The starting design is an antibody Fv that modelling cannot place on its target in any definite orientation. That target is a HemN C-terminal domain-containing protein, possibly just one domain of it, from unclassified Candidatus Omnitrophota.

Target sequence: MNPELRSRLASAANDAQTREVITFFFRDHPQGASFDGLKEMLFLHDAFEETQMTELVDQGILIFDGKRYKLAPTARQILDRDATILMDEFLRE

Starting design: VH: QVQLQESGPGLVKPSETLSLTCTVSGGSITSGNYLWTWIRQSPGKGLEWIGHIHSDGNTNYNPSLKSRLTISIDTSKTQFSLKLSSVTAADTAIYYCVRIVSRGENTIWGQGTMVTVSS VL: DIQMTQSPSSLSASVGDRVTITCQASQDPYRKFNWYQQKPGKAPKLLIYDLTRLQTGVPSRFSGSGSGTDFTFTISSLQPEDIATYFCQHVIRRYVAFGGGTKVEIK

Structure prediction before any mutation:
């Protein structure tokens, strides 16, 4: 298990928009989506830029195949073991 | 718990402006990825989307109502509002405020408020 | 924008019957598709979200299915408390669309 990736994943999930993106790929749409499709489906703020997606790719949280983003297999393994990383802080207790 | 409550006049005269407020309690109106939504239903009819304002301030309106419609947020009062100008009897309906989320499971409806357009 | 055609507009069935309601979208809604139940004098209640997912507390006799543009809502064994109007819904950031509704009654 990659503790650095787990730490980055937990840190990324502290941001509400990023948590929604990760949850979408983990739970709802594991086959992935383009950035434009994702913005429409998740109601992302207009200020949410595609560079935030590429940052998640650089962190090993997402992968990009040239058309679609989806959850990286190693990040999926971490969430399969502990999905509470994605819970809103009001729901964790 | 987050709760939504509609308020405003139940009776509006034709040609005037219908004005409703939705008060949000138990949560933030500007954080998250929410559509703060107005939906209406005439007696015996289906649900009609009026429009919404996103947590980031952007609006989207039903094209059939857009020319008469304003939806806005007041963050200091934790409220969002509907103004529909030049009303006719066709605008008589139950009006709901709704917080819509992308996954659906945390969508919250107000109780609804009846608005009648009559002289 | 996606238009939704829901059918039938009404139906009558006996307790225990399988009930099927359909919705056809003018374009693929990409799983952004929900089903609601509305009883007289009440706000609509979410039953099924994201095409197939059952809302917490909703009985397992309710289900949703479909792909592409054709979607089905099923009550496997109709109960007296299921008398209601049912609506399909598609929602994305820029608009919300509802089907016309299906009124379900007991024979």
């Amino acid at each position: 298990m990659n503790p650095e990736l787990r730490s980055r994943l937990a840190s990324a999930a502290n941001d509400a928009q990023t948590r929604e993106v990760i949850t979408f790929f983990f739970r709802d749409h594991p086959q992935g989506a383009s950035f434009d499709g994702l913005k429409e489906m998740l109601f992302l703020h207009d200020a949410f830029e595609e560079t935030q997606m590429t940052e998640l790719v650089d962190q090993g949280i997402l992968i990009f195949d040239g058309k679609r983003y989806k959850l990286a297999p190693t990040a999926r393994q971490i969430l399969d073991r502990d999905a509470t990383i994605l819970m809103d802080e009001f729901l964790r207790e | 718990q987050v709760q939504l409550q509609e308020s405003g006049p139940g009776l509006v005269k034709p040609s005037e402006t219908l004005s409703l407020t939705c008060t949000v309690s138990g949560g933030s109106i500007t954080s998250g990825n929410y559509l703060w939504t107005w939906i209406r239903q005439s007696p015996g009819k289906g649900l009609e989307w009026i429009g919404h304002i996103h947590s980031d301030g952007n609006t989207n309106y039903n094209p059939s109502l857009k020319s008469r419609l304003t939806i806005s947020i007041d963050t200091s009062k934790t409220q969002f509002s509907l103004k529909l100008s030049s009303v006719t009897a066709a605008d008589t309906a139950i009006y709901y405020c709704v917080r819509i989320v992308s996954r659906g499971e945390n969508t919250i409806w107000g109780q609804g408020t009846m608005v009648t357009v009559s002289s | 924008d996606i238009q939704m055609t829901q059918s039938p507009s009404s139906l009558s069935a006996s307790v225990g019957d399988r009930v099927t309601i359909t919705c056809q979208a003018s374009q693929d809604p990409y799983r952004k598709f929900n089903w609601y139940q509305q009883k007289p004098g009440k706000a609509p209640k979410l039953l099924i979200y994201d095409l197939t997912r059952l809302q917490t507390g909703v009985p397992s006799r309710f289900s949703g299915s479909g792909s592409g543009t054709d979607f089905t809502f099923t009550i496997s064994s109709l109960q007296p408390e299921d008398i209601a109007t049912y609506f399909c819904q598609h929602v994305i950031r820029r608009y919300v669309a509802f089907g016309g509704g299906t009124k379900v009654e007991i024979k």

All structures and binding effects here are computed estimates that await experimental confirmation. Binder residues are marked HC (heavy chain) or LC (light chain) and numbered sequentially along each chain; unmarked residues belong to the target. Each mutant is built on and compared with the template, the best design so far.

The first mutant combines HC His54Asn in CDR-H2 with HC Glu105Tyr in CDR-H3, where neither original residue has an assignable partner. With these introduced, predicted affinity falls. The binder still finds no settled position, so no contact explains the drop, and the template stays.

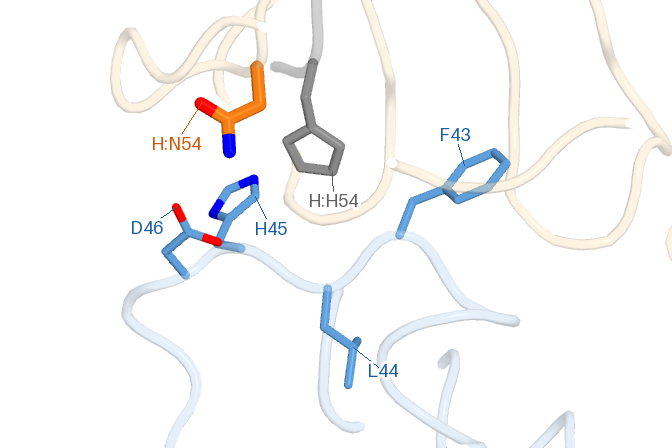
HC His54Asn near target Phe43 to Asp46, with the old side chain gray, the new one orange and target residues blue. In every panel, a dashed line is a polar contact in that particular model; the description keeps to bonds found in a majority of the models.

Next come HC Gly32Val in CDR-H1, HC His54Gln, and LC Lys32Arg in CDR-L1, again without known contacts. If these were made, binding would probably improve. A defined complex appears: HC Val32 rests against Gln17 and His45, and HC Gln54 hydrogen-bonds to the Phe43 backbone. LC Arg32 lies against Phe24, forms a salt bridge with Asp28 and hydrogen-bonds to the Met41 backbone. Anchoring both chains may be what fixes the orientation, though no substitution can be credited alone. This becomes the template.

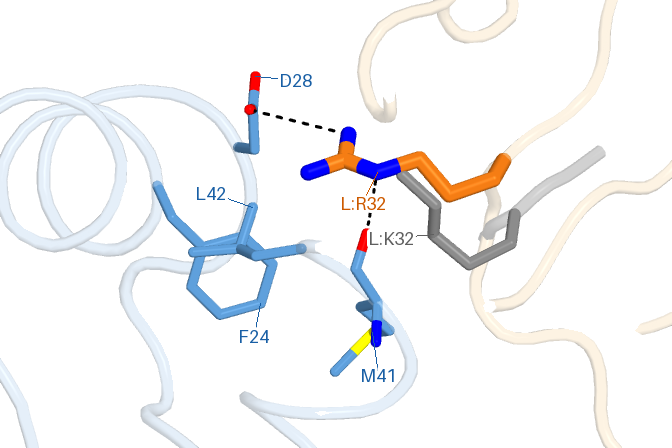
LC Lys32Arg with target Phe24, Asp28, Met41 and Leu42.

HC Ser102Asp changes a CDR-H3 residue nestled against Leu42 and Phe43, while LC Arg94Tyr changes a CDR-L3 residue that salt-bridges and hydrogen-bonds to Glu40. Once both are introduced, the modelled interaction weakens sharply and the orientation becomes uncertain. A carboxylate beside hydrophobic side chains and the loss of a charge pair are both plausible costs.

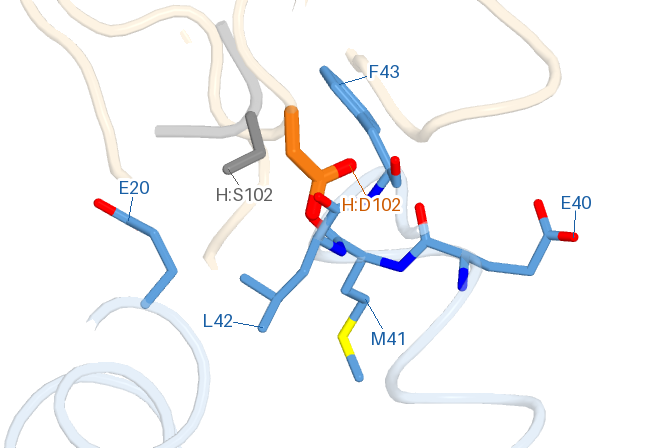
HC Ser102Asp laid onto the template's pose, near target Glu20, Leu42 and Phe43.

HC Val101Arg and HC Arg103Val exchange two CDR-H3 side chains; the valine grazes Phe43, and the arginine sits near the like-charged Arg27. With the exchange introduced, computed affinity drops. No reliable pose remains, and the old contacts do not explain why, since removing a repulsion might be expected to help.

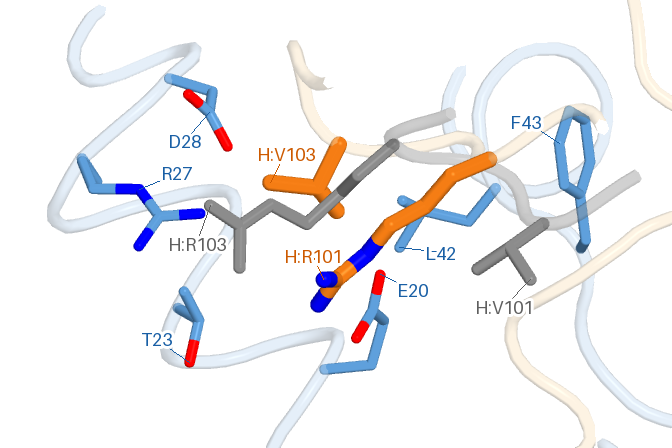
HC Val101Arg and HC Arg103Val near target Glu20, Arg27, Asp28 and Phe43.

In CDR-H1, HC Ser28Arg alters a position with no lasting contact, and HC Asn33Ser one that brushes Gln17, Glu20 and Leu42 to Leu44. If both were made, binding would probably be compromised. The complex is no longer well defined, perhaps because serine is too short to span that site.

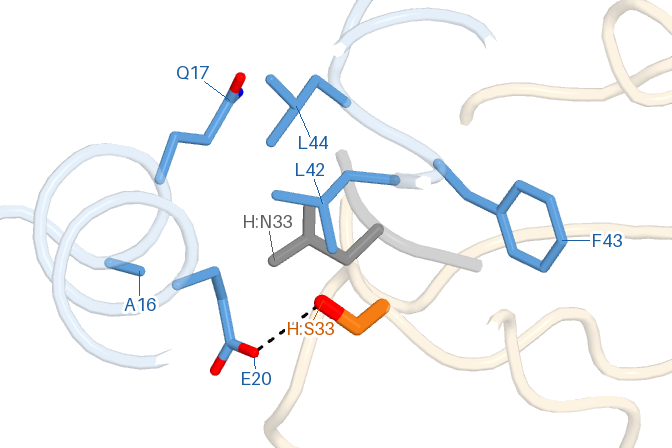
HC Asn33Ser near target Gln17, Glu20, Leu42 and Phe43.

HC Ser55Ala, at a light contact with His45, is paired with LC Arg93Lys. This arginine bridges Glu40 and Asp46, lies against Phe43 and hydrogen-bonds to the Glu40 and Leu44 backbones. Once the pair is introduced, the predicted interaction weakens greatly, leaving no dependable pose. Lysine keeps the charge but may be unable to reach several partners as the broad guanidinium group does.

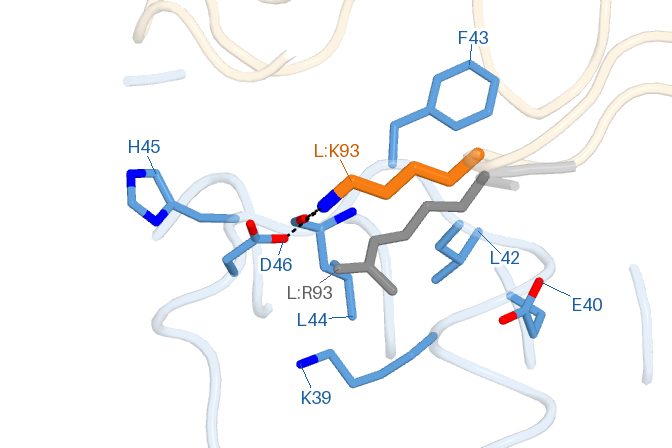
LC Arg93Lys with target Glu40, Phe43, Leu44 and Asp46.

HC Val32Gly and LC Arg93Gly remove the side chains that meet Gln17 and His45 in one case, and Glu40, Phe43 and Asp46 in the other. With both introduced, predicted affinity falls steeply. The binder loses its placement, probably because glycine offers little packing and loosens the loops.

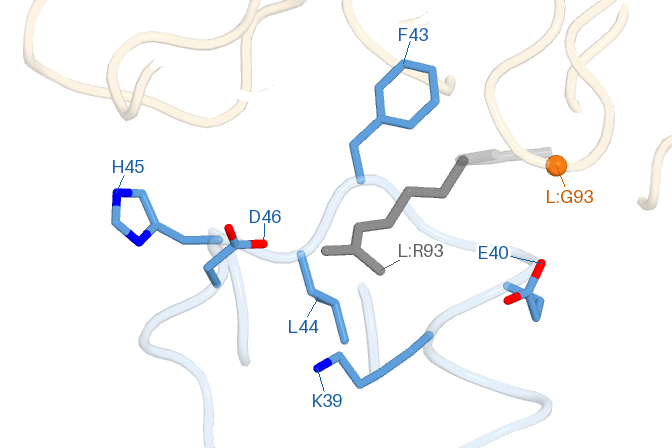
LC Arg93Gly with target Glu40, Phe43 and Asp46.

HC Thr30Val changes a residue without a steady partner, and HC Asp56Asn one that touches and hydrogen-bonds to His45. If these were made, binding would likely suffer. The pose becomes unreliable; a neutral amide may partner histidine less well than a carboxylate. The template is unchanged.

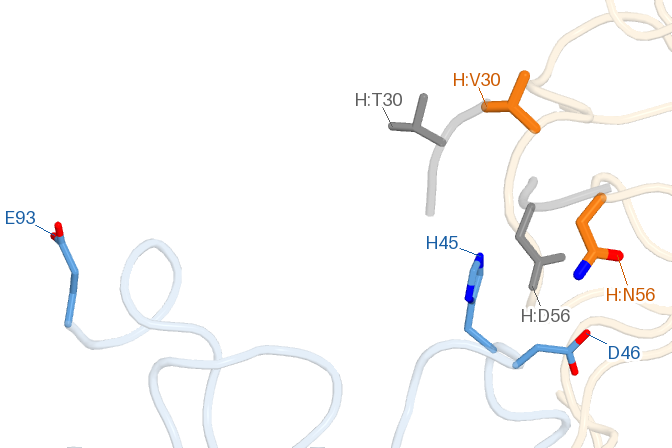
HC Asp56Asn and HC Thr30Val with target His45, Asp46 and Glu93.

HC Leu35Phe enlarges a residue lying against Phe43, and LC Arg94Lys alters the partner of Glu40. Once they are introduced, the computed interaction weakens severely and no clear pose survives. The ring may crowd Phe43, or lysine may not reproduce arginine's hold on the glutamate.

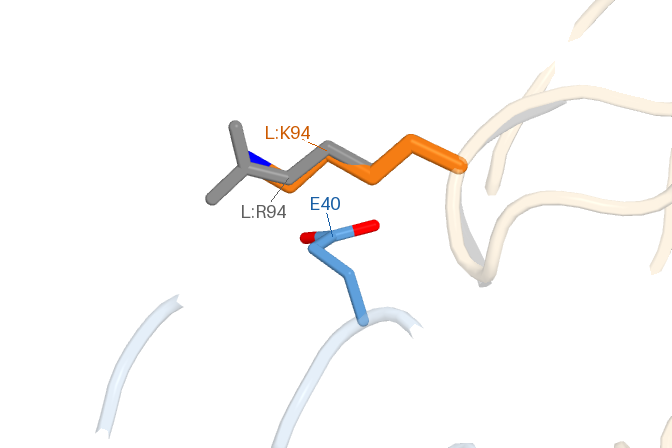
LC Arg94Lys laid onto the template's pose, beside target Glu40.

HC Val32Ser shrinks the residue against Gln17 and His45, while HC Asn58Lys replaces one just reaching Asp46. With these introduced, predicted affinity rises. HC Lys58 forms a salt bridge with Asp46, whereas HC Ser32 only skims His45 and LC Tyr30 leaves Met41. The new charge pair plausibly outweighs the lost packing, and both substitutions carry forward.

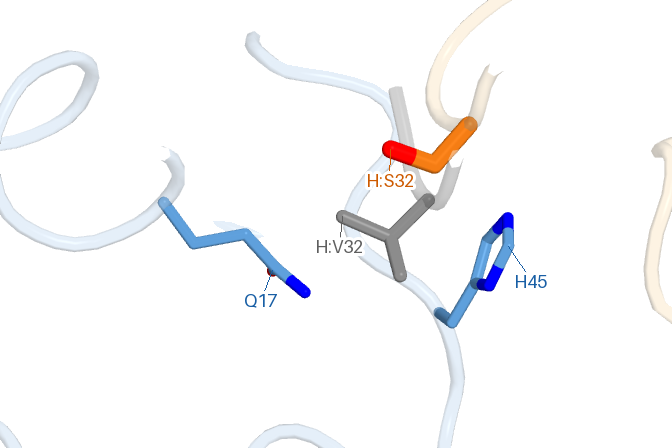
HC Val32Ser with target Gln17 and His45.

The next mutant combines HC Ser31Arg, at a position without steady contact, HC Leu35Ile, against Phe43, and LC Arg31Tyr, loosely near Asp28, His29 and Gln31. If all three were made, binding would probably be improved. HC Arg31 reaches Leu91, HC Ile35 keeps Phe43, and LC Tyr31 settles against Phe24, His29 and Met41, a largely nonpolar patch suited to a ring. HC Ser32 also gains Gln17, HC Asn33 meets Glu20, and HC Arg103 salt-bridges Glu20. The benefit may be shared across this broader interface, and the mutant becomes the template.

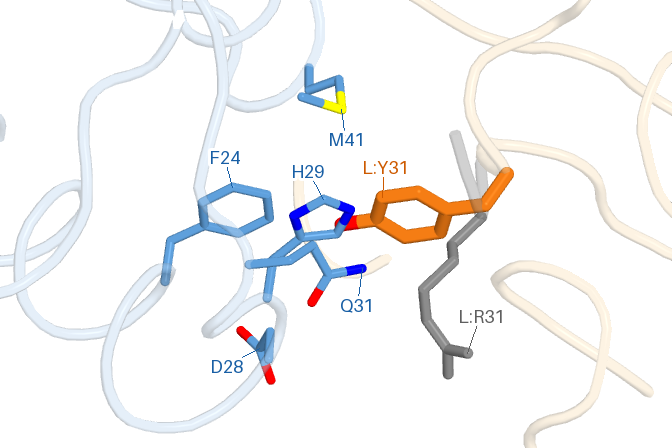
LC Arg31Tyr with target Phe24, Asp28, His29 and Met41.

HC Ser55His enlarges the residue at the edge of His45, and LC Arg94Ile replaces the arginine paired with Glu40. Once these are introduced, the modelled interaction weakens drastically. The pose is lost, consistent with isoleucine's inability to pair with a carboxylate, though the histidine may contribute.

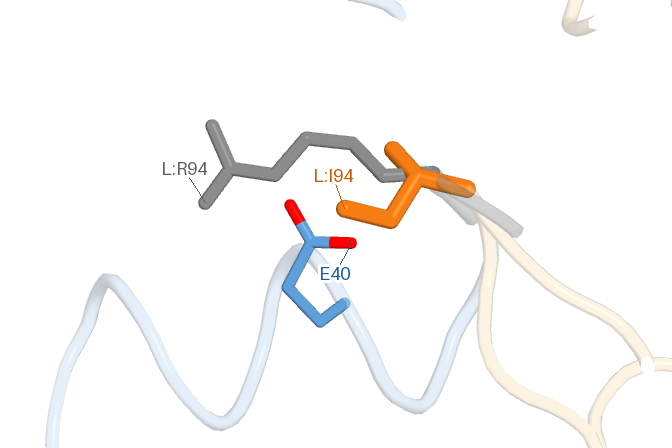
LC Arg94Ile beside target Glu40.

HC Asp56Met, LC Tyr31Met and LC Arg94Gln alter the partners of His45, the Phe24 patch and Glu40, respectively. With them introduced, computed affinity plunges and the placement becomes uncertain. Blame cannot be divided, but tyrosine, lysine, isoleucine and glutamine at LC 94 have all accompanied large predicted losses, suggesting a need for arginine itself.

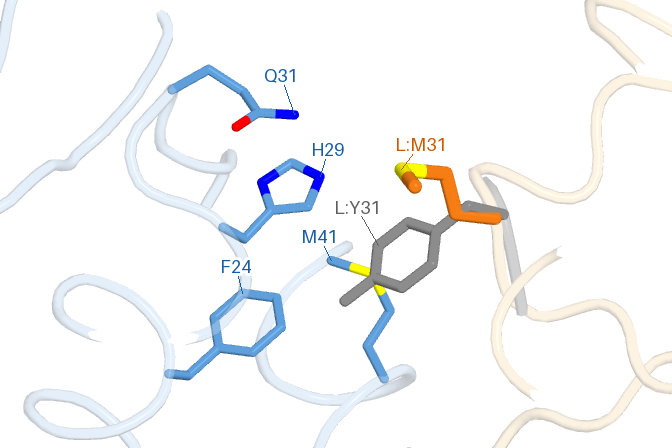
LC Tyr31Met laid onto the template's pose, with target Phe24, His29 and Met41.

LC Tyr31Arg removes the ring from the Phe24 patch, LC Arg32Lys changes a contact with Met41, and LC Arg93Pro replaces the link between Glu40 and Asp46. If these were made, binding would probably be impaired. The binder shifts: LC Pro93 lies along Glu40 to Phe43 without salt bridges, and LC Arg31 and LC Lys32 make only glancing contacts. HC Arg31 and HC Asn33 pick up Asp88, which apparently does not repay the losses. The template stays.

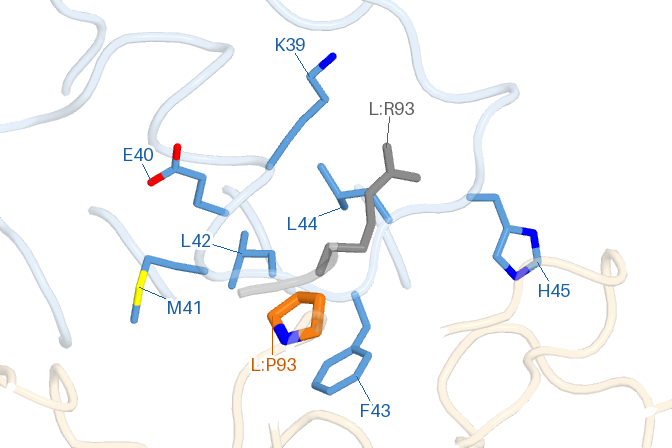
LC Arg93Pro with target Glu40, Met41, Leu42 and Phe43.

HC Ser32Val, against Gln17 and His45, is combined with HC Val101Arg, at the fringe of Phe43. Once both are introduced, the predicted interaction strengthens. HC Val32 touches Ala16, Gln17, Leu44 and His45, and neighbouring HC Asn33 gains hydrogen bonds to the Phe43 backbone. HC Arg101 takes over the Glu20 salt bridge from HC Arg103. Fuller packing and charge pairing probably both help. HC Val101Arg fared worse earlier, on another template and alongside HC Arg103Val, so context appears to matter. Both substitutions are kept.

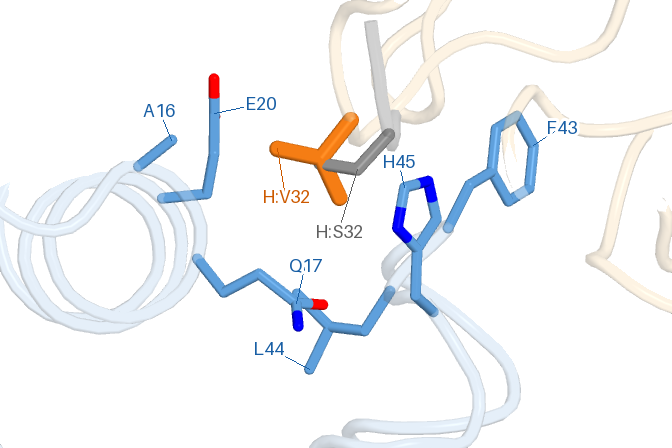
HC Ser32Val with target Ala16, Gln17, Leu44 and His45.

HC Arg103Val replaces a residue that now salt-bridges Asp28, though still near Arg27, and HC Gly104Ser changes one with no steady partner. With these introduced, predicted affinity declines. HC Val103 still touches Asp28 but cannot pair with its charge, and HC Ser104 adds no lasting contact. The bridge may be worth more than relief from the repulsion, so the template is retained.

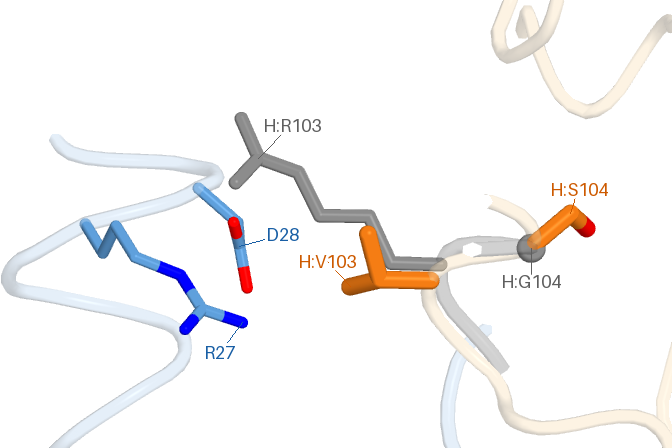
HC Arg103Val and HC Gly104Ser near target Arg27 and Asp28.

The best design overall carries HC Ser31Arg, HC Gly32Val, HC Leu35Ile, HC His54Gln, HC Asn58Lys, HC Val101Arg, LC Arg31Tyr and LC Lys32Arg. It has a well-defined modelled interface and is predicted to bind far better than the start.

Final design: VH: QVQLQESGPGLVKPSETLSLTCTVSGGSITRVNYIWTWIRQSPGKGLEWIGHIQSDGKTNYNPSLKSRLTISIDTSKTQFSLKLSSVTAADTAIYYCVRIRSRGENTIWGQGTMVTVSS VL: DIQMTQSPSSLSASVGDRVTITCQASQDPYYRFNWYQQKPGKAPKLLIYDLTRLQTGVPSRFSGSGSGTDFTFTISSLQPEDIATYFCQHVIRRYVAFGGGTKVEIK

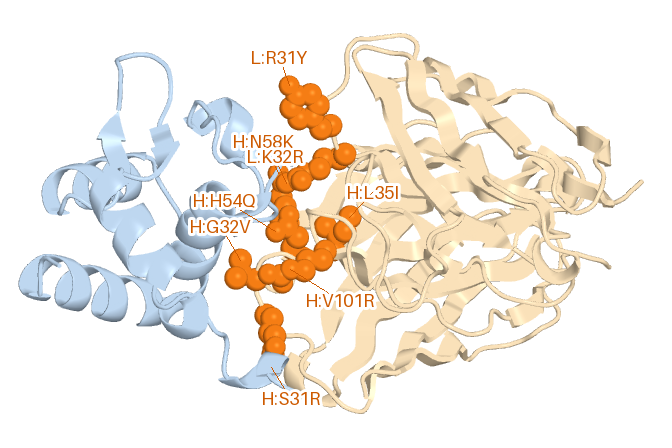
The final complex, with the target pale blue, the binder pale orange and side chains that differ from the start as orange spheres.

The predictions favor a binder that grips the target's Leu42 to Asp46 loop and pairs arginines with the surrounding acids. LC Arg93 and LC Arg94 hold Asp46 and the helical Glu40, while HC Arg101, HC Arg103 and HC Arg31 meet Glu20, Asp28 and Asp88. The loop's hydrophobic residues suit compact side chains such as HC Val32, HC Ile35 and HC Ser102. Exposed backbone from Met41 to Leu44 takes hydrogen bonds from LC Arg32, HC Asn33 and HC Gln54, and His45 suits the small polar HC Ser55 and HC Asp56. HC Lys58 and LC Tyr31 arrived in improved mutants but are not among the final contacts, so their roles are less certain.

Although every substitution was tested in combination, the predictions argue most strongly against replacing LC Arg93 or LC Arg94, even with lysine. They also caution against putting an acid or extra bulk beside Phe43, shortening HC Asn33, or neutralizing HC Asp56 or HC Arg103.